Reading a nanobody interface on a Pseudomonadaceae helix-turn-helix protein

The surface this nanobody covers takes in a short strand, the end of a helix with the loop that follows it, and both ends of the target's chain. It offers nonpolar side chains, exposed backbone groups and acidic residues. The target is a putative DNA-binding, helix-turn-helix domain protein from Pseudomonadaceae. Every structure and binding effect described here is computed, and none is measured.

Target sequence: MKAIRKHERLTQQEICELLEISISTWKKYEAAIIEMGLPPIMKICNHPRLKKYTLWLMTGDTAPDCGQISPL

Starting nanobody: QVQLVESGGGLVQAGGSLRLSCAASGSISSFNRYGWYRQAPGKERELVAAISRSGSTNYADSVKGRFTISRDNAKNTVYLQMNSLKPEDTAVYYCNFYQVTLSPDSVRYGYYWGKGTPVTVSS

This is the structural model for those sequences.
């Protein structure tokens, strides 16, 4: 979660507004305090700006030739 | 929790070779992506090479043809073979392992960095 936000150069508040997730919940995801359920993952994967990380987020793989990148 | 320890760095003359090792404190077979990154003084950390669980590799353009990433699951170790070294390769080199654990209704993410091993390439 933090890697995606930093690669996009977004604040925690800004990414929470993009994804419609509370900042307190987002901070727990970034700290790895809680597991992510499917709803917040689907918000990322369906977001036009963030869907380029979907393959990495779900599998760790990348496919740059197909526009799927790592935020690292 | 898995701990990663890099080794094999040091001082080498341009044109020389080094082999970096990233030894894990436990099994590495469950990780999804294994990577080497480097950070030169005053610069951001950058990807050097990555290998997926399936064996697919990615290299930074600046190291293609010179560096090779590999892994040995039996030894719980990931390697970076660095050939034809240039002064521009001078940096602290870090290994990083990425894990995605799927459950029926959730996902857990694991993200582990080593302490780094310095590499200096003299002209």
């Amino acid at each position: 979660m933090k890697a995606i936000r930093k690669h996009e150069r977004l604040t925690q508040q800004e990414i929470c507004e993009l994804l419609e997730i509370s900042i307190s919940t987002w901070k727990k995801y970034e700290a790895a305090i809680i597991e992510m359920g499917l709803p917040p993952i689907m918000k990322i994967c369906n977001h036009p700006r963030l869907k380029k990380y979907t393959l990495w987020l779900m599998t760790g793989d990348t496919a740059p030739d197909c526009g799927q990148i790592s935020p690292l | 929790q898995v701990q990663l320890v890099e080794s094999g760095g040091g001082l080498v003359q341009a044109g020389g070779s080094l082999r970096l090792s990233c030894a894990a404190s436990g099994s590495i077979s469950s990780f999804n992506r294994y990577g080497w990154y480097r950070q030169a003084p005053g610069k951001e950390r950058e990807l050097v090479a990555a290998i997926s669980r399936s064996g697919s590799t990615n290299y930074a353009d600046s190291v293609k043809g010179r560096f090779t990433i590999s892994r040995d699951n039996a030894k719980n170790t990931v390697y970076l073979q660095m050939n034809s070294l240039k002064p521009e390769d001078t940096a602290v080199y870090y290994c990083n392992f990425y894990q995605v654990t799927l459950s029926p209704d959730s996902v857990r993410y694991g993200y582990y960095w080593g302490k780094g091993t310095p590499v200096t390439v003299s002209s």

Nanobody residues are numbered sequentially along the chain, not by an antibody scheme. All mutations are in the nanobody. Each variant is built on and compared with the baseline, the best design up to that point.

What does V107W do in CDR3? It is predicted to destabilize the complex. The binder's V107 pairs its backbone with that of target M36 and rests against target I41. With tryptophan there, the binder has no reliably modelled position. Valine suits an extended, strand-like backbone, and the much larger indole may not fit beside it.

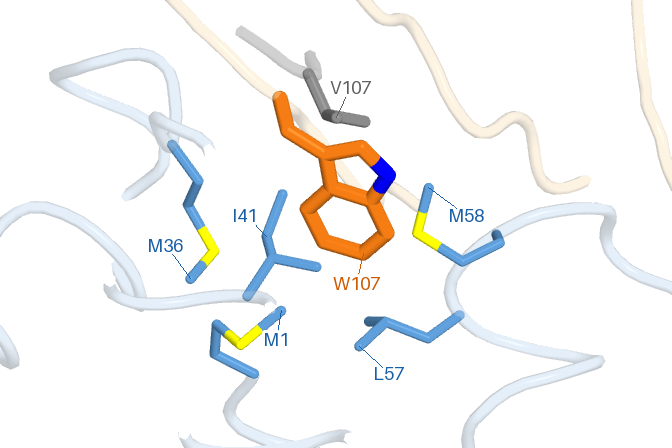
V107W laid onto the baseline's pose, with the old side chain in gray, the new one in orange and target residues M1, M36, I41, L57 and M58 in blue. In every panel, a dashed line is a polar contact in that particular model; the text counts only contacts that most of the models share.

How does Y98S, also in CDR3, fare? The prediction is a less stable complex. The binder's Y98 lies against target W56 and G60 and hydrogen-bonds to the W56 backbone. The variant's placement is uncertain, but serine, despite its hydroxyl, is probably too short to reach that backbone or cover the same surface.

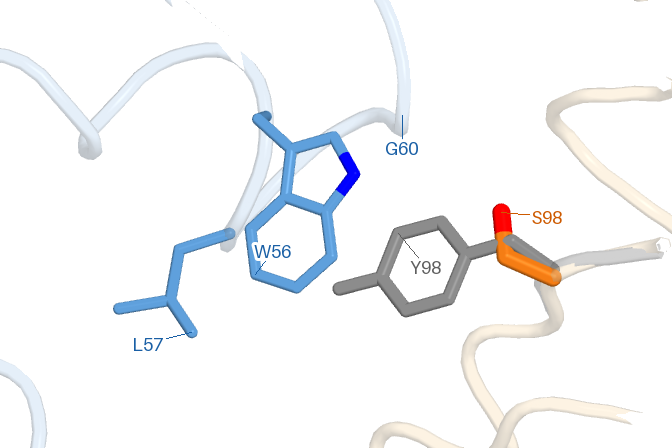
Y98S laid onto the baseline's pose, near target W56, L57 and G60.

What happens when V100D and Y109N are combined in CDR3? Together they are predicted to destabilize the complex. The binder's V100 touches target M58, while its Y109 sits among target M1, M36 and L57 and hydrogen-bonds to the L57 backbone. No dependable pose emerges. Both mutations put small polar groups against greasy side chains, so either could be responsible.

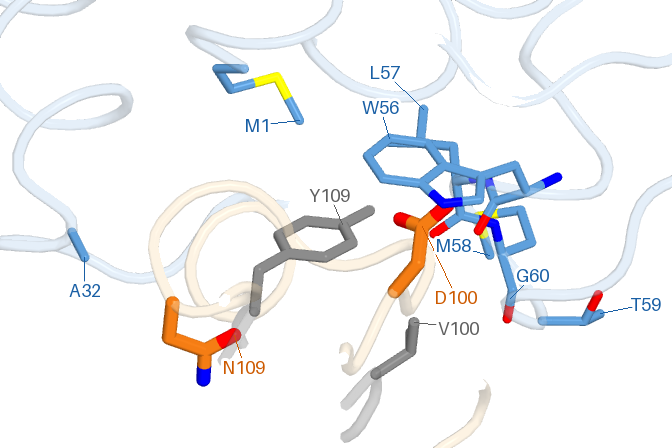
V100D and Y109N laid onto the baseline's pose, with target residues including M1, L57 and M58.

What is the effect of Y111D, further along CDR3? Predicted stability is about the same, and the baseline is kept. The binder's Y111 leans on L72, the target's last residue. The aspartate variant cannot be placed with confidence, so contacts do not explain the result, though it hints that the ring is dispensable.

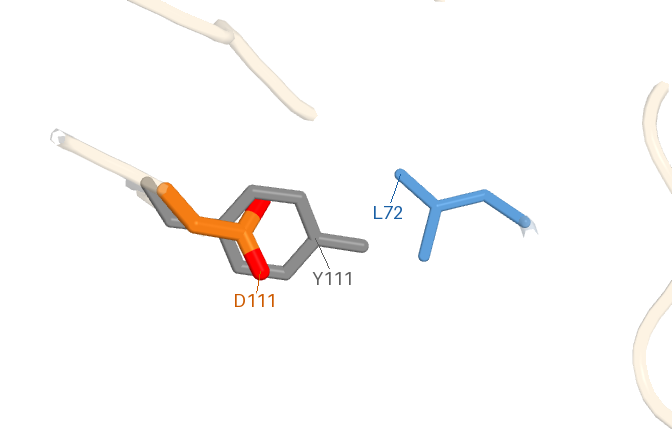
Y111D beside target L72.

And Y98H together with Y111A? This pair is expected to destabilize the complex, and its pose is unresolved. Histidine is shorter than the tyrosine that reaches the target's W56 backbone, and alanine offers target L72 little to rest on. The aspartate result at binder position 111 makes Y98H the likelier cause, but it is not tested alone.

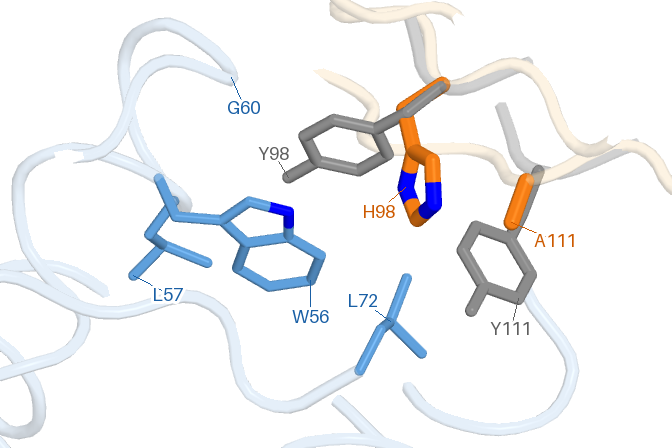
Y98H and Y111A laid onto the baseline's pose, near target W56, L57, G60 and L72.

What comes of N32D in CDR1 with D105E in CDR3? The complex is predicted to lose stability. The binder's N32 sits against target T59 and hydrogen-bonds to its backbone, whereas its D105 only grazes target G37 and L38. The variant settles into no clear arrangement. Aspartate lacks asparagine's hydrogen-bond donor, which may matter, although the effects of the mutations cannot be separated.

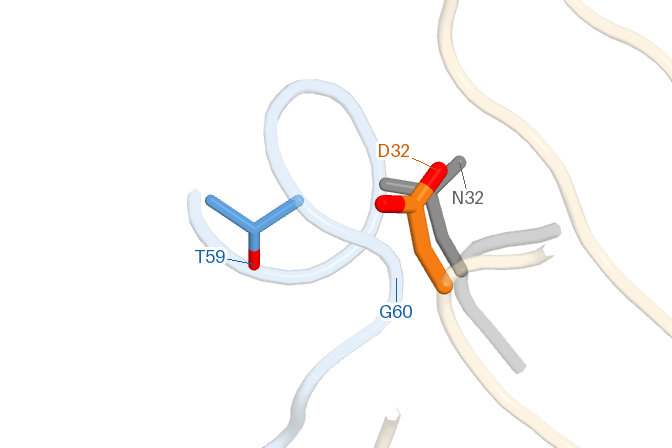
N32D beside target T59 and G60.

What does Y111L change? It is predicted to stabilize the complex, and the variant becomes the baseline. Leucine keeps the contact that tyrosine makes with target L72, while elsewhere the binder's S52 loses its hydrogen bond to target D61. These contacts do not account for the gain; a compact aliphatic side chain may simply nest better against another leucine.

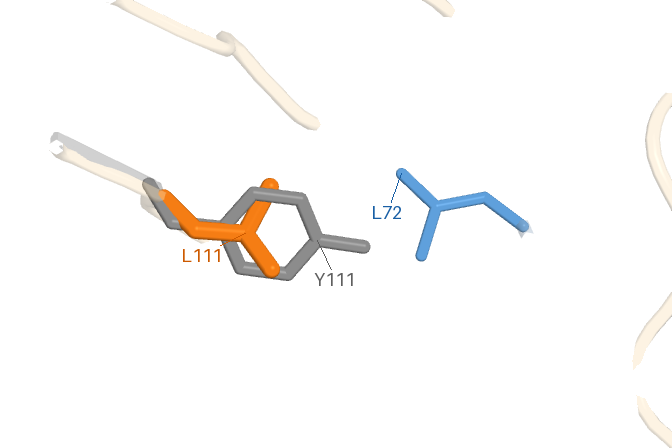
Y111L beside target L72.

How do Y34G in CDR1 and Y109R in CDR3 behave together? They are predicted to destabilize the complex severely, leaving no trustworthy pose. Arginine brings a charge to the nonpolar patch of target M1, M36 and L57 that the binder's Y109 occupies. The binder's Y34 has no lasting contact with the target, but glycine there could loosen the nanobody's own structure. Either or both may be at fault.

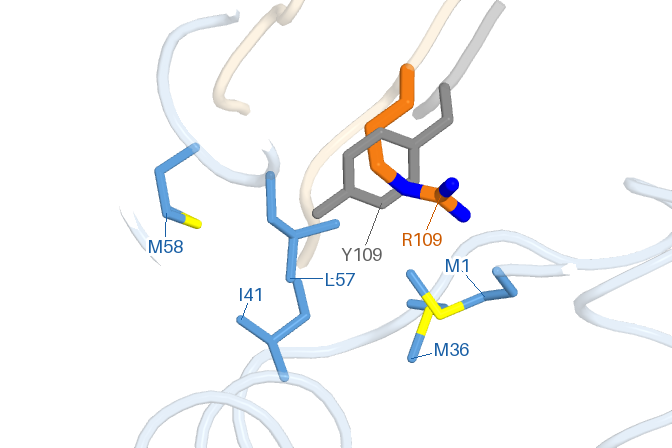
Y109R among target M1, M36, I41, L57 and M58.

What follows from Y98G? A large destabilization of the complex is predicted. Glycine has no side chain to cover target W56 and G60 or to make tyrosine's hydrogen bond, and the binder's position becomes indeterminate. Added flexibility at the base of CDR3 may compound the loss.

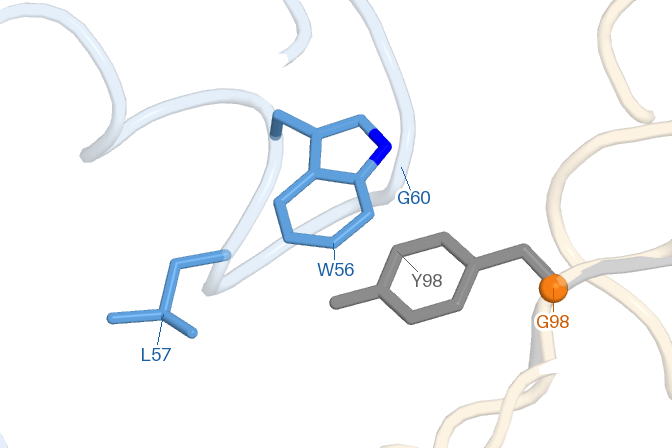
Y98G laid onto the baseline's pose, near target W56, L57 and G60.

What about Y109F? Removing this hydroxyl is predicted to stabilize the complex, and the mutation is carried forward. The hydrogen bond to the target's L57 backbone goes, but the ring keeps target M1, M36 and L57 and adds I34, I41 and M58. The binder's backbone at this position also pairs with that of target I34. A wholly nonpolar ring apparently settles better into this pocket.

Elsewhere, the binder's R33 gains a hydrogen bond to the target's G60 backbone, its Y98 meets target L57, and its V107 meets target M58. Its R108 stops packing against target E35.

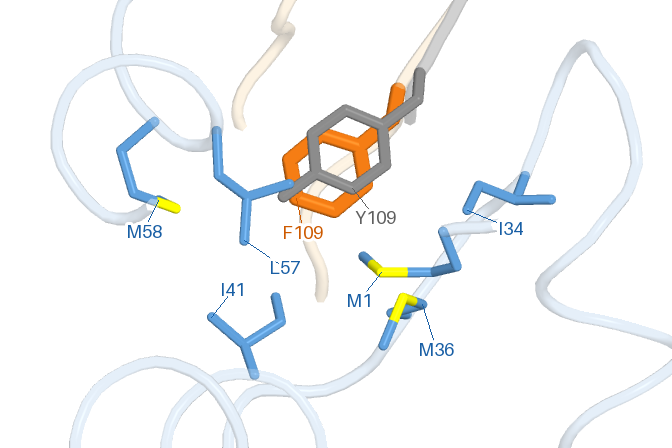
Y109F among target M1, I34, M36, I41, L57 and M58.

Where does Y98V lead? The computed complex is strongly destabilized. In this baseline, the binder's Y98 spans target W56, L57 and G60, and its hydrogen bond now goes to the L57 backbone. Valine yields no convincing pose. Being nonpolar seems insufficient here without tyrosine's reach and polar tip.

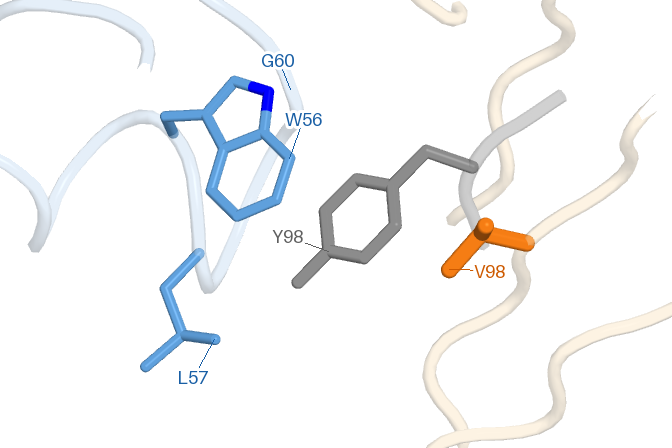
Y98V near target W56, L57 and G60.

What do L102Y and S103R do in CDR3? Jointly they are predicted to stabilize the complex, and both enter the baseline. The binder's L102 has no steady partner, whereas tyrosine lies on target M58 and hydrogen-bonds to its backbone. The binder's S103 merely brushes target E35, whereas arginine lies along it and forms a salt bridge. Both longer side chains find complementary chemistry, so neither can take sole credit. Meanwhile, binder S52 regains its bond to target D61, and a salt bridge between binder E44 and target R9 is lost.

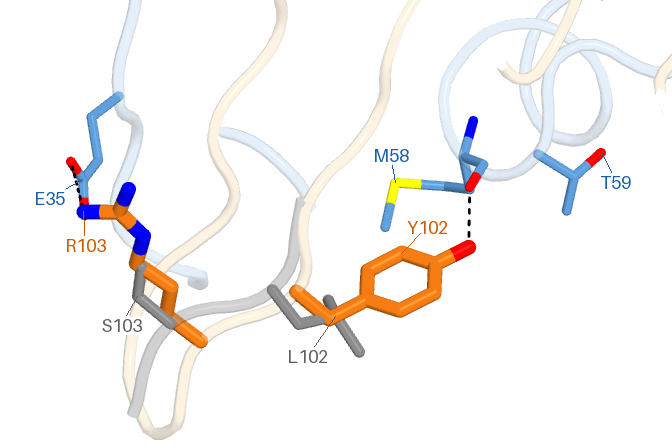
L102Y and S103R near target E35, M58 and T59.

How does the complex respond to Y112S, at the end of CDR3? It is predicted to be greatly destabilized. The binder's Y112 covers I33 on the target's strand, and serine keeps no consistent contact. Binder Y102 and V107 also lose their packing on target M58, and binder F109 its packing on target I34. The ring therefore seems to help seat the whole loop.

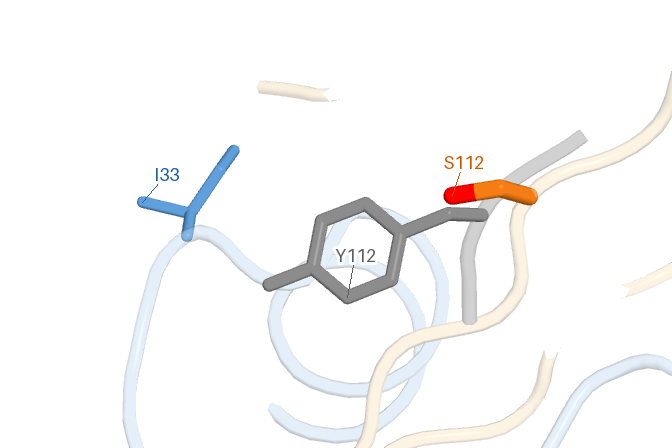
Y112S beside target I33.

What does Y98S do on the present baseline? It is predicted to destabilize the complex sharply. Serine holds no steady contact where tyrosine engages target W56, L57 and G60. The mutations adopted since it was first tried apparently cannot make up for that loss.

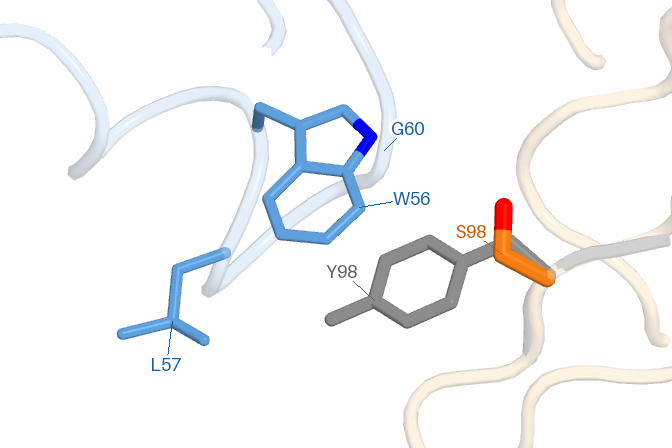
Y98S near target W56, L57 and G60.

What is the result of S52T in CDR2? The prediction is a more stable complex, so threonine joins the baseline. The binder's S52 hydrogen-bonds to target D61, yet threonine makes only glancing contact with it. The contacts leave this gain unexplained, though threonine's branched side chain might steady the nanobody locally.

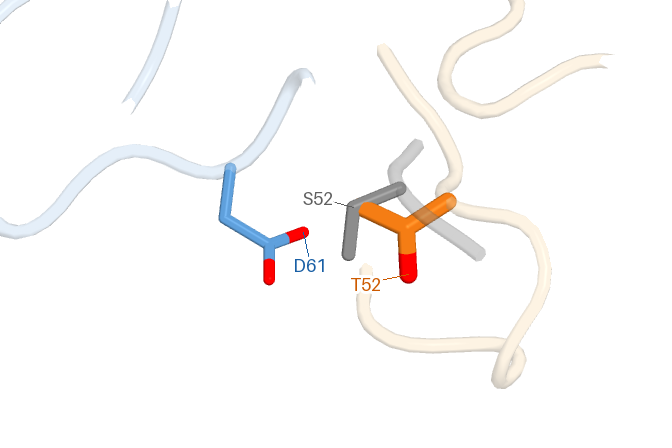
S52T beside target D61.

How does R33M in CDR1 compare? It is expected to destabilize the complex. The binder's R33 rests on target G60 and hydrogen-bonds to its backbone, while methionine scarcely reaches it. A new contact between binder Q1 and target I33 does not compensate. This loop probably favors a hydrogen-bond donor, and the nearby acidic target D61 may also suit a positive charge.

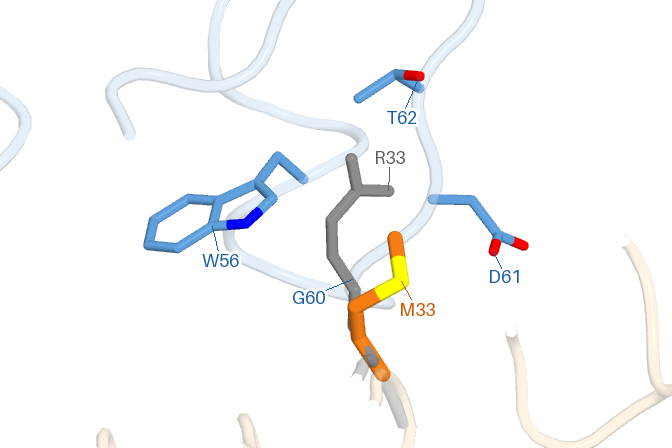
R33M near target W56, G60, D61 and T62.

What happens with F109I? Destabilization of the complex is predicted. Isoleucine keeps the backbone pairing and packing with target I34 but loses the ring's contacts with target M1, M36, I41, L57 and M58. Binder V107 also leaves target M58, although binder R108 picks up target I33. Isoleucine is nonpolar but probably too short to fill the pocket.

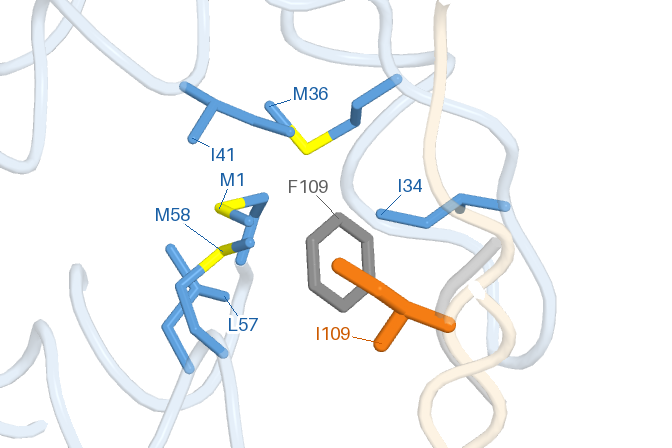
F109I among target M1, I34, M36, I41, L57 and M58.

The best design overall carries S52T, L102Y, S103R, Y109F and Y111L. It is predicted to form a far more stable complex than the starting nanobody, with a confidently modelled interface.

Final nanobody: QVQLVESGGGLVQAGGSLRLSCAASGSISSFNRYGWYRQAPGKERELVAAITRSGSTNYADSVKGRFTISRDNAKNTVYLQMNSLKPEDTAVYYCNFYQVTYRPDSVRFGLYWGKGTPVTVSS

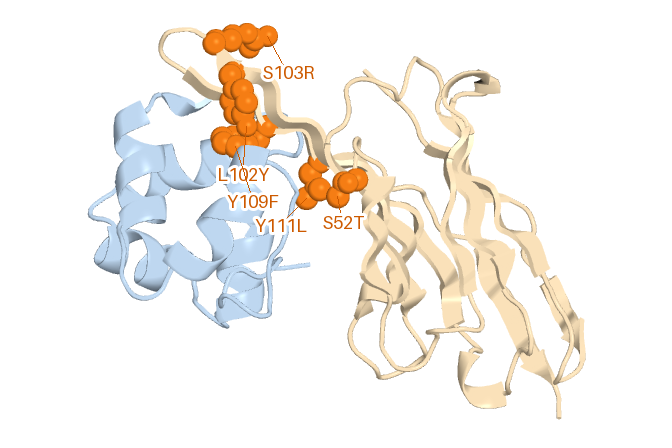
The whole final complex, with the target in pale blue, the binder in pale orange and the side chains that differ from the start as orange spheres.

On this target, the predictions favor a CDR3 that runs along the strand, with binder positions 107, 109 and 111 bonding backbone to backbone with target M36, I34 and A32. Phenylalanine at binder position 109 best fills the pocket lined by target M1, I34, M36, I41, L57 and M58. Tyrosine is preferred at 98, against target W56, L57 and G60, and at 112, over target I33. Compact nonpolar side chains suit 107 and 111, the latter joining framework Y37 and W113 around target L72.

At the edges, the predictions favor binder Y102 and R103 as a pair, facing target M58 and E35, along with arginine at 33 for the target's G60 backbone and threonine at 52. Binder N32 and V100 are reasonable to keep, though neither is changed alone. They disfavor shrinking the aromatics at 98, 109 or 112, placing tryptophan at 107 and removing the donor at 33. Polar or charged residues at 109 also look unfavorable, on the weaker evidence of paired mutations.